Student: The target is the S-protein homolog from Saponaria officinalis, with this sequence: MTSSTTFIRGYPLFSVRYRINIENELSKDPISIRCTKVHFGLSNDFGIQLIPNKGYYNVTVKIDRSHLLRLFCTFNYPSLNETGQFLAFMDAPFYIDNTFGGRHCTWRFTDDGLYVYHLQRKKFKFVYYWTYDKE

The starting design is a 63-residue minibinder: MAKRKLSPDQRGKLLELALDQPKATKQRGDTYMYIVELEGQRYLVVITIDKEGVMIDNIIELD

In silico complex, binder last:
């Protein structure tokens, strides 16, 4: 006999989804990006994605009650000859509220650099990512 | 580089200001989040600290 499903208080606490959108708004070049989801110390590598000029790449993450999910992305920025890394998502309300302001999380590469959109402030904010320097 | 891009010295100063605070504004696991002000501009500084060192995950300008 199959055990019946038990609902825990209120709406399902485990079904919240966040959409991570990465837009290439460079004037000419593609961007190569590789995102890795880390959860409970385990990583899931989504592989290298080539985002064509004016293209985009989406990934959806589901958060759960553990609040351990992180999404890290590395990228090659050919117009700047840079390789960089940023924290594209972290399941922490303080991070989400200050970075995205909602469940649609947009990162935009431009000729000027990397920006993230804040849904409530309706404003792109400049992002300083980690750069792998030529030391 | 964009006019708003922080120099290595300014990034180092932001890290110093963050770590000088008695505790992070928020923490999630080994990742720490600070609100820091430098030259009239506020920043969200996100860092990961483990036994081997400190890594800046990203810095985001705030208003």
């Amino acid at each position: 006999m199959t055990s019946s499903t038990t609902f825990i208080r209120g709406y399902p606490l485990f079904s919240v989804r966040y959409r991570i959108n990465i837009e290439n708004e460079l004037s000419k070049d593609p961007i190569s990006i590789r995102c890795t989801k880390v959860h409970f110390g385990l990583s899931n590598d989504f592989g290298i994605q080539l985002i064509p000029n004016k293209g985009y790449y989406n990934v959806t993450v589901k958060i759960d009650r553990s609040h351990l999910l992180r999404l890290f992305c590395t990228f090659n920025y050919p117009s700047l000859n840079e390789t960089g890394q940023f924290l594209a998502f972290m399941d922490a309300p303080f991070y989400i509220d200050n970075t995205f302001g909602g469940r649609h999380c947009t990162w935009r590469f431009t000729d000027d650099g990397l920006y993230v959109y804040h849904l409530q402030r309706k404003k792109f904010k400049f992002v300083y990512y980690w750069t792998y320097d030529k030391e | 580089m964009a006019k708003r891009k922080l120099s290595p010295d300014q990034r180092g100063k932001l890290l110093e200001l963050a770590l000088d605070q008695p505790k992070a504004t928020k923490q999630r696991g080994d990742t720490y989040m600070y609100i820091v002000e430098l030259e009239g501009q506020r920043y969200l500084v996100v860092i990961t600290i483990d036994k081997e060192g400190v890594m800046i995950d990203n810095i985001i300008e705030l208003d």

Where do they meet?

Tutor: Binder residues 59 to 61 pair with a target strand at F126 and Y128. Nearby, the binder's sheet covers the target's L87, M90 and helical F94 and Y95, with R70 and K123 offering charge at the edges. The structures and effects we discuss all come from a model's assessment of the predicted complex, not from measurement.

Student: What happens with R4L and T25Y in the binder?

Tutor: Computed binding goes down. R4, in a loop, originally rests against the target's Y115 and F126, while T25, on the first strand, touches F94. The variant has no reliable pose, so neither replacement can be singled out.

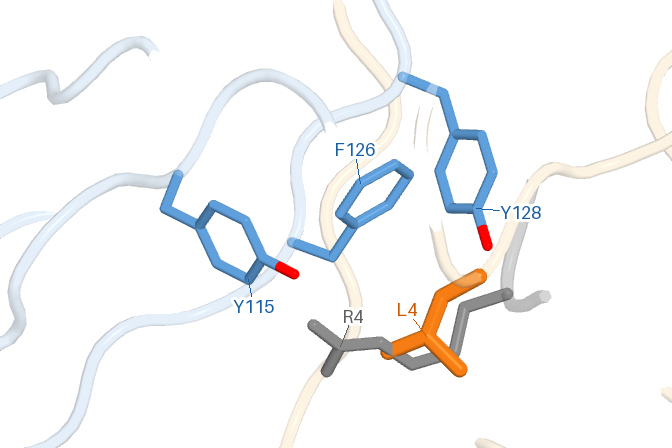
R4L laid onto the earlier pose near target Y115, F126 and Y128, with the old side chain gray, the new one orange and target residues blue. Dashes in these pictures mark polar contacts in a single prediction; only those that persist from model to model count as bonds in the text.

Student: And T31Q with I59M?

Tutor: This pair is expected to hurt. T31, on the second strand, hydrogen-bonds to the target's R70 and touches M90, while I59, on the fourth, pairs with Y128. Both original residues are beta-branched, which suits strands, and losing that may matter, but the new pose is uncertain.

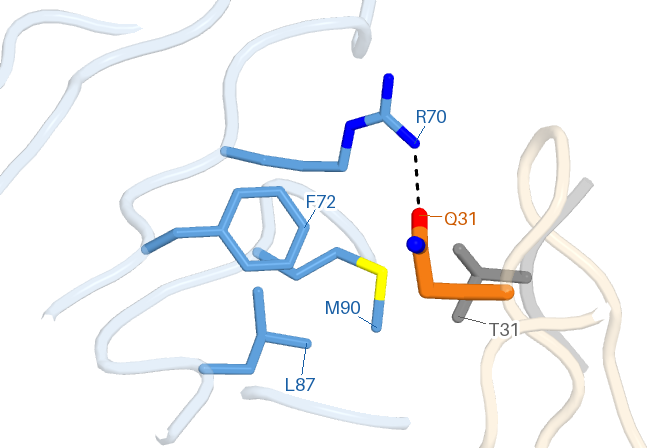
T31Q with target R70, F72, L87 and M90.

Student: What about N58Y, on the fourth strand?

Tutor: The modelled interaction gets much weaker. N58 hydrogen-bonds to the target's Y95 and the backbone of L87. No dependable pose emerges, but a bulky ring probably cannot reproduce the bonds of an amide, which both donates and accepts.

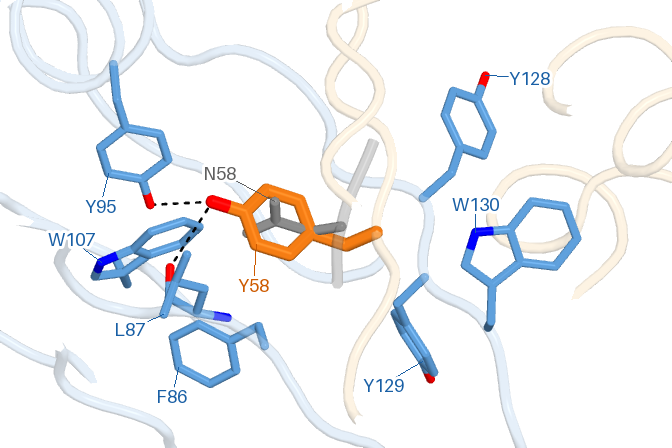
N58Y with target L87, Y95, W107 and W130.

Student: How does I60R fare?

Tutor: Computed binding falls sharply. I60, on the same strand, nestles among the target's T99, V116, K125 and V127. The model cannot place the variant confidently. I infer that charge is costly in this largely nonpolar spot, especially beside a lysine.

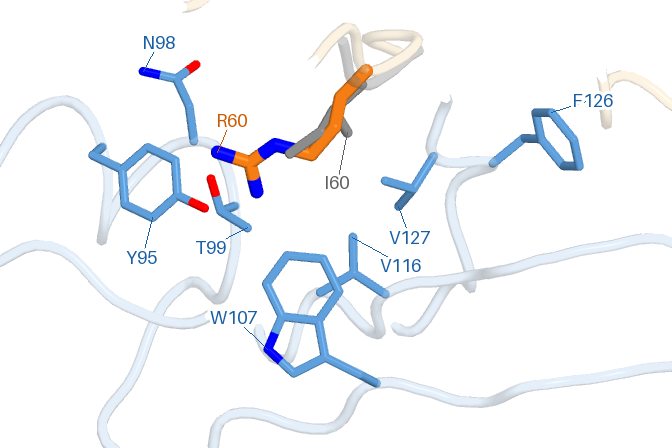
I60R laid onto the earlier pose near target T99, V116 and V127.

Student: What do V46F and L62A do together?

Tutor: They are expected to help, and both are carried forward. On the third strand, V46 touches only the target's Y95, whereas F46 reaches F94 too. L62, in a loop, only grazes N98 and K125, and A62 has no lasting contact. The binder shifts, bringing K5 against the target's Y129 and R11 against W130, while two backbone hydrogen bonds disappear. Extra aromatic packing is a plausible cause, though F46 is not tested alone.

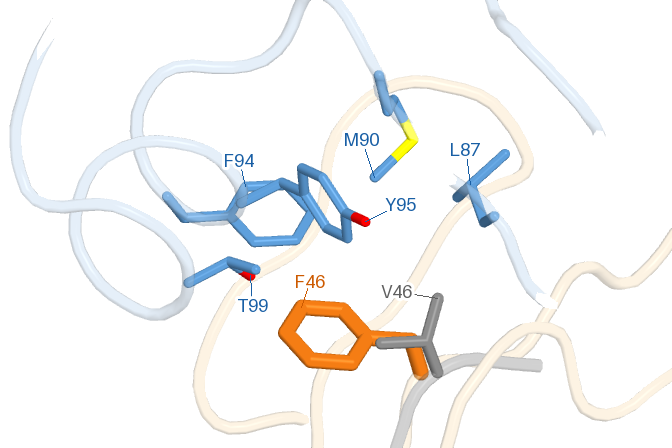
V46F with target M90, F94 and Y95.

Student: Suppose that design takes K5R and D57M.

Tutor: The modelled interaction becomes far weaker. The binder's K5, in a loop, forms a salt bridge with the target's E82, and D57, on the fourth strand, lies against L87. Arginine keeps the positive charge, making methionine the likelier problem, but there is no trustworthy pose to confirm it.

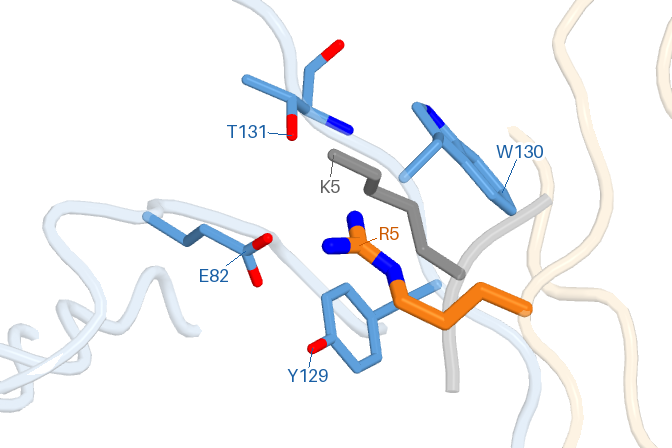
K5R laid onto the earlier pose near target E82, Y129 and T131.

Student: What about L6G with R11Q?

Tutor: Computed binding goes down. In the binder's loop, L6 leans on the target's Y128 and pairs with the Y129 backbone, whereas glycine merely brushes the surface. On the helix, Q11 trades arginine's contact with W130 for Y128 and a hydrogen bond to the Y129 backbone. K5 also loses its salt bridge. A looser loop could be responsible, although the two effects cannot be separated.

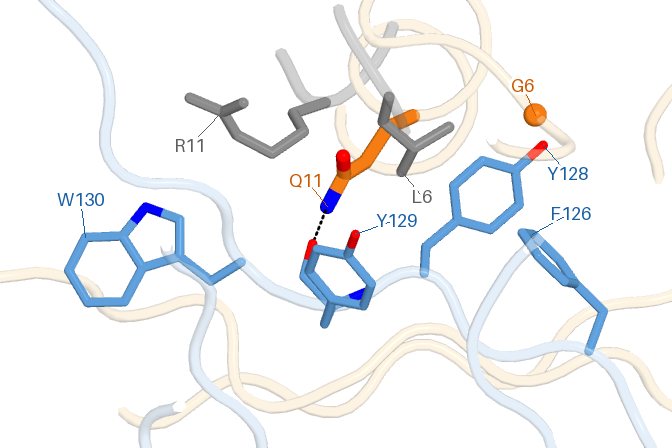
R11Q and L6G with target F126, Y128, Y129 and W130.

Student: And M1L with K26V?

Tutor: They are expected to hurt badly. Residue 1 stays clear of the target, and residue 26, on the first strand, touches the target's F94 either way. Elsewhere the binder's I59 loses W130 and K5 loses Y129, but the contacts do not readily explain so large a drop.

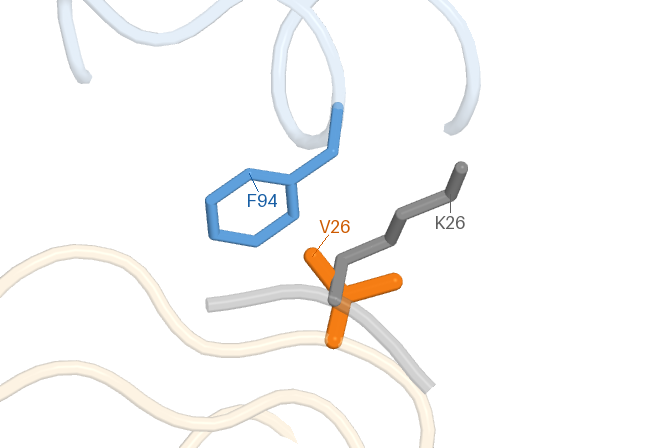
K26V with target F94.

Student: What does R4L do alone?

Tutor: Computed binding drops steeply from the best design so far. Here R4 lightly touches several target residues, including the acidic E82 and D112. Leucine only skims F126, and the binder's I59 loses W130. Positive charge may be useful here even without a firm salt bridge.

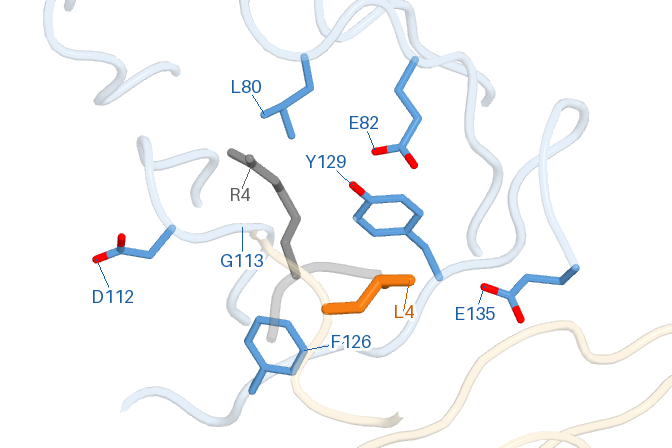
R4L with target E82, D112, F126 and Y129.

Student: How about I59V and I60E?

Tutor: The modelled interaction gets much weaker. I59 lies against the target's Y128 and W130, and I60 against T99 and K125. The new pose is unresolved. Valine may contribute, but both charges tried at position 60 accompany large losses, suggesting that it needs a hydrophobic side chain.

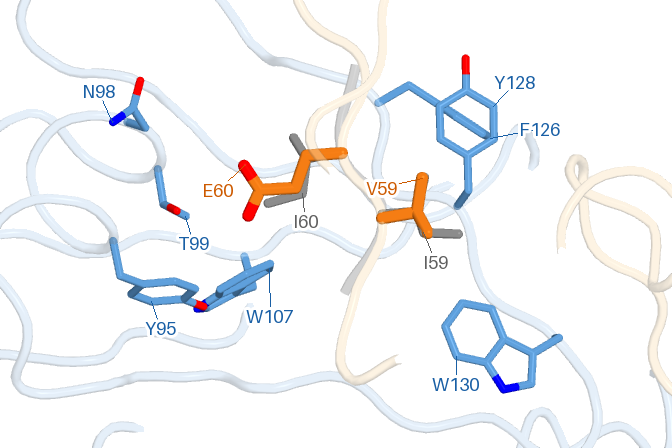
I60E and I59V laid onto the earlier pose near target T99, Y128 and W130.

Student: And E61Y, further along that strand?

Tutor: It is expected to hurt a great deal. E61 pairs backbones with the target's F126, packs against it and adds another hydrogen bond to its backbone. Tyrosine could in principle keep the pairing, so the loss may reflect the missing carboxylate or the added bulk. No convincing pose settles it.

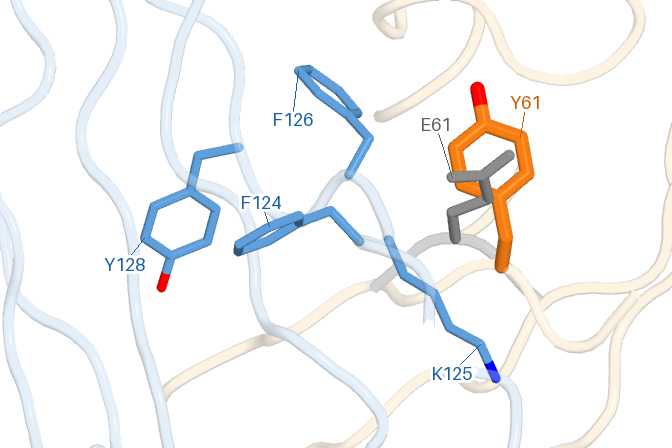
E61Y with target K125, F126 and Y128.

Student: What comes of K3T with R11Y?

Tutor: Computed binding goes down. Loop residue 3 exchanges a faint contact with the target's Y128 for one with D112. Y11 keeps arginine's contact with W130 and adds Y129, so more packing does not guarantee improvement. Each replacement removes a positive charge, which might matter, but the contacts give no clear answer.

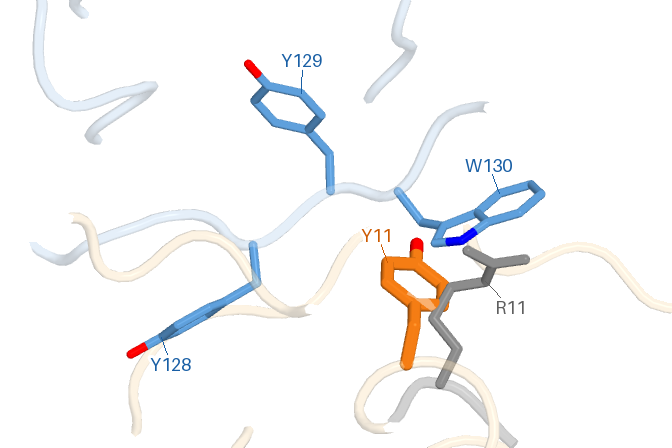
R11Y with target Y128, Y129 and W130.

Student: And K5R paired with N58Q?

Tutor: The modelled interaction gets stronger, making this the best design so far. R5 keeps the salt bridge to the target's E82 and hydrogen-bonds to T131, though it leaves Y129. Q58 preserves the bonds to L87 and Y95 and now packs against Y95 too. Unlike tyrosine, glutamine adds reach while retaining the amide, which may be why it fits. The credit belongs to the pair, but arginine's tolerance here points to D57M in the earlier loss.

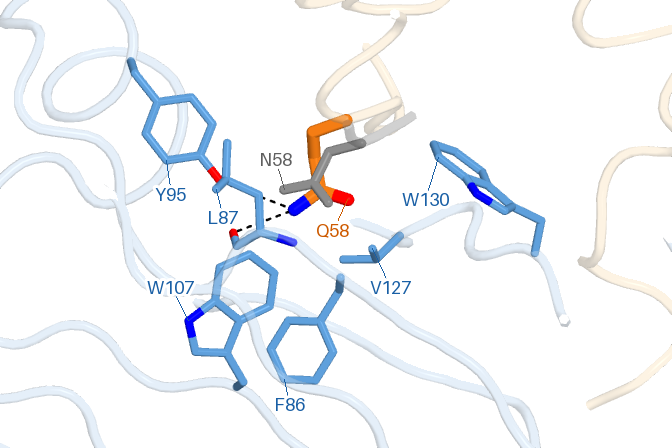
N58Q with target L87, Y95, V127 and W130.

Student: What happens with T48Q, on the third strand?

Tutor: That is expected to hurt. T48 hydrogen-bonds to the target's R70, while Q48 makes only glancing contact with R70 and F72. The binder moves, its T31 takes up a bond to R70, and both R11 and I59 leave W130. Threonine's short reach seems better matched to this gap.

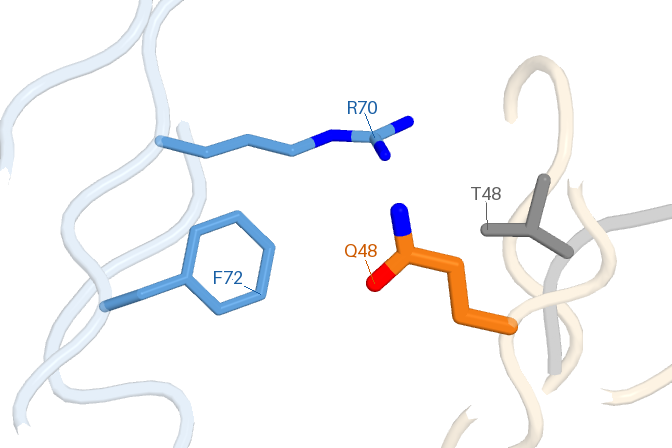
T48Q with target R70 and F72.

Student: And S7T, in the loop before the helix?

Tutor: Computed binding goes up, and T7 is kept. Neither residue holds a steady contact with the target. The pose shifts, however, so that the binder's R5 meets F126 and R11 leaves W130 for Y128, hydrogen-bonding to its backbone. The effect appears indirect, perhaps through the shape of the loop.

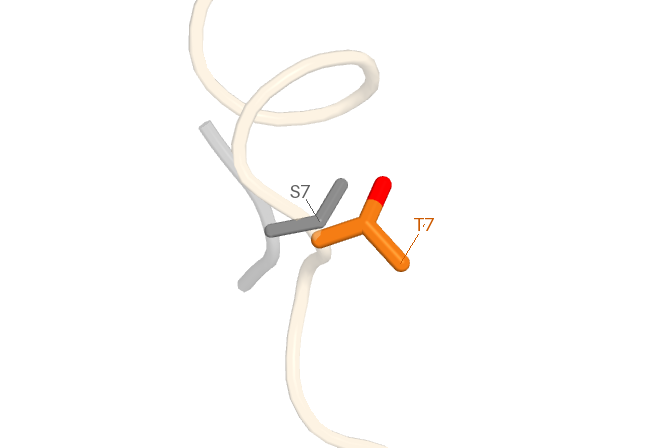
S7T with the old binder laid onto the new pose and no target residue close enough to draw.

Student: How does D57Y fare?

Tutor: The modelled interaction weakens greatly. D57 now rests on the target's W130, but tyrosine finds no stable contact, and the binder's R11 loses its bonds to the Y128 and Y129 backbones. Together with the methionine variant, this suggests a preference for something small or acidic.

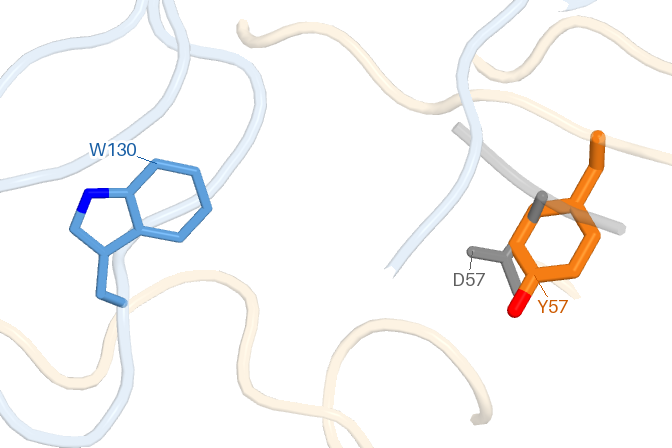
D57Y with target W130.

Student: What about K3M with R5D?

Tutor: They are expected to hurt severely. K3 has no regular partner, while R5 lies against the target's F126. Aspartate would bring negative charge toward the target's D111 and D112, so repulsion is plausible, but the pose is doubtful and K3M may contribute.

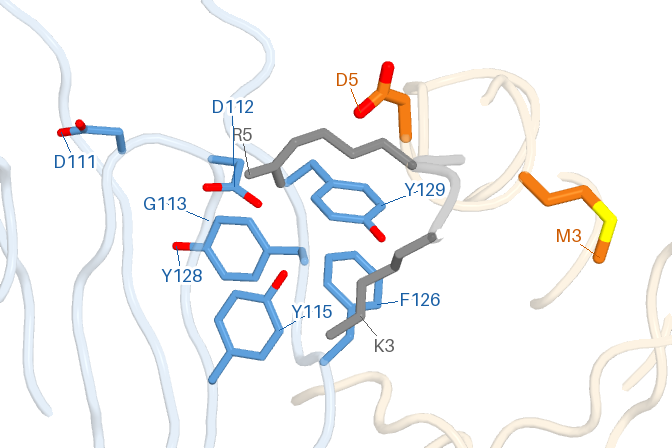
R5D and K3M with target D111, D112, F126 and Y128.

Student: Which design is best overall?

Tutor: The one carrying K5R, S7T, V46F, N58Q and L62A. Its predicted binding is far stronger than the starting design's, and its interface is modelled with confidence. Its sequence is: MAKRRLTPDQRGKLLELALDQPKATKQRGDTYMYIVELEGQRYLVFITIDKEGVMIDQIIEAD

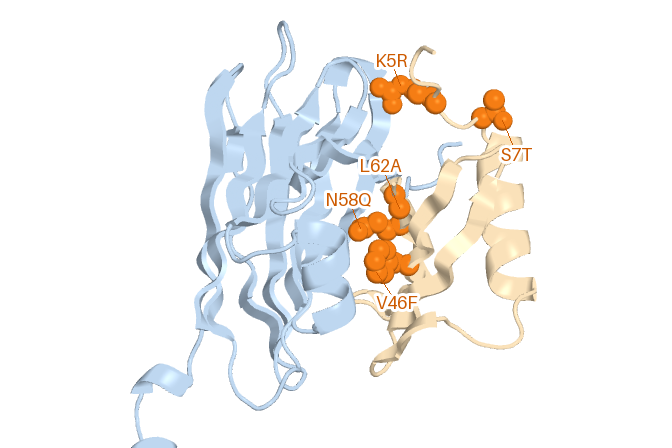
The whole final complex, with the target pale blue, the binder pale orange and side chains that differ from the start as orange spheres.

Student: So what does this target want from a binder?

Tutor: The predictions favor a binder strand paired with the target's F126 and Y128, carrying I59, a hydrophobic I60 against V116 and V127, and E61. They favor an amide at binder position 58 for L87 and Y95, and a short hydrogen-bonding T48 for R70. An aromatic residue at 46 appears to suit the target's F94 and Y95, though that evidence comes from a paired change.

Near the binder's N-terminus, they favor positive charge at 4 and 5, T7 in the loop, and L6 and R11 against the target's Y128. They disfavor charge at 60, tyrosine at 58 or 61, large hydrophobic side chains at 57, and a longer side chain at 48.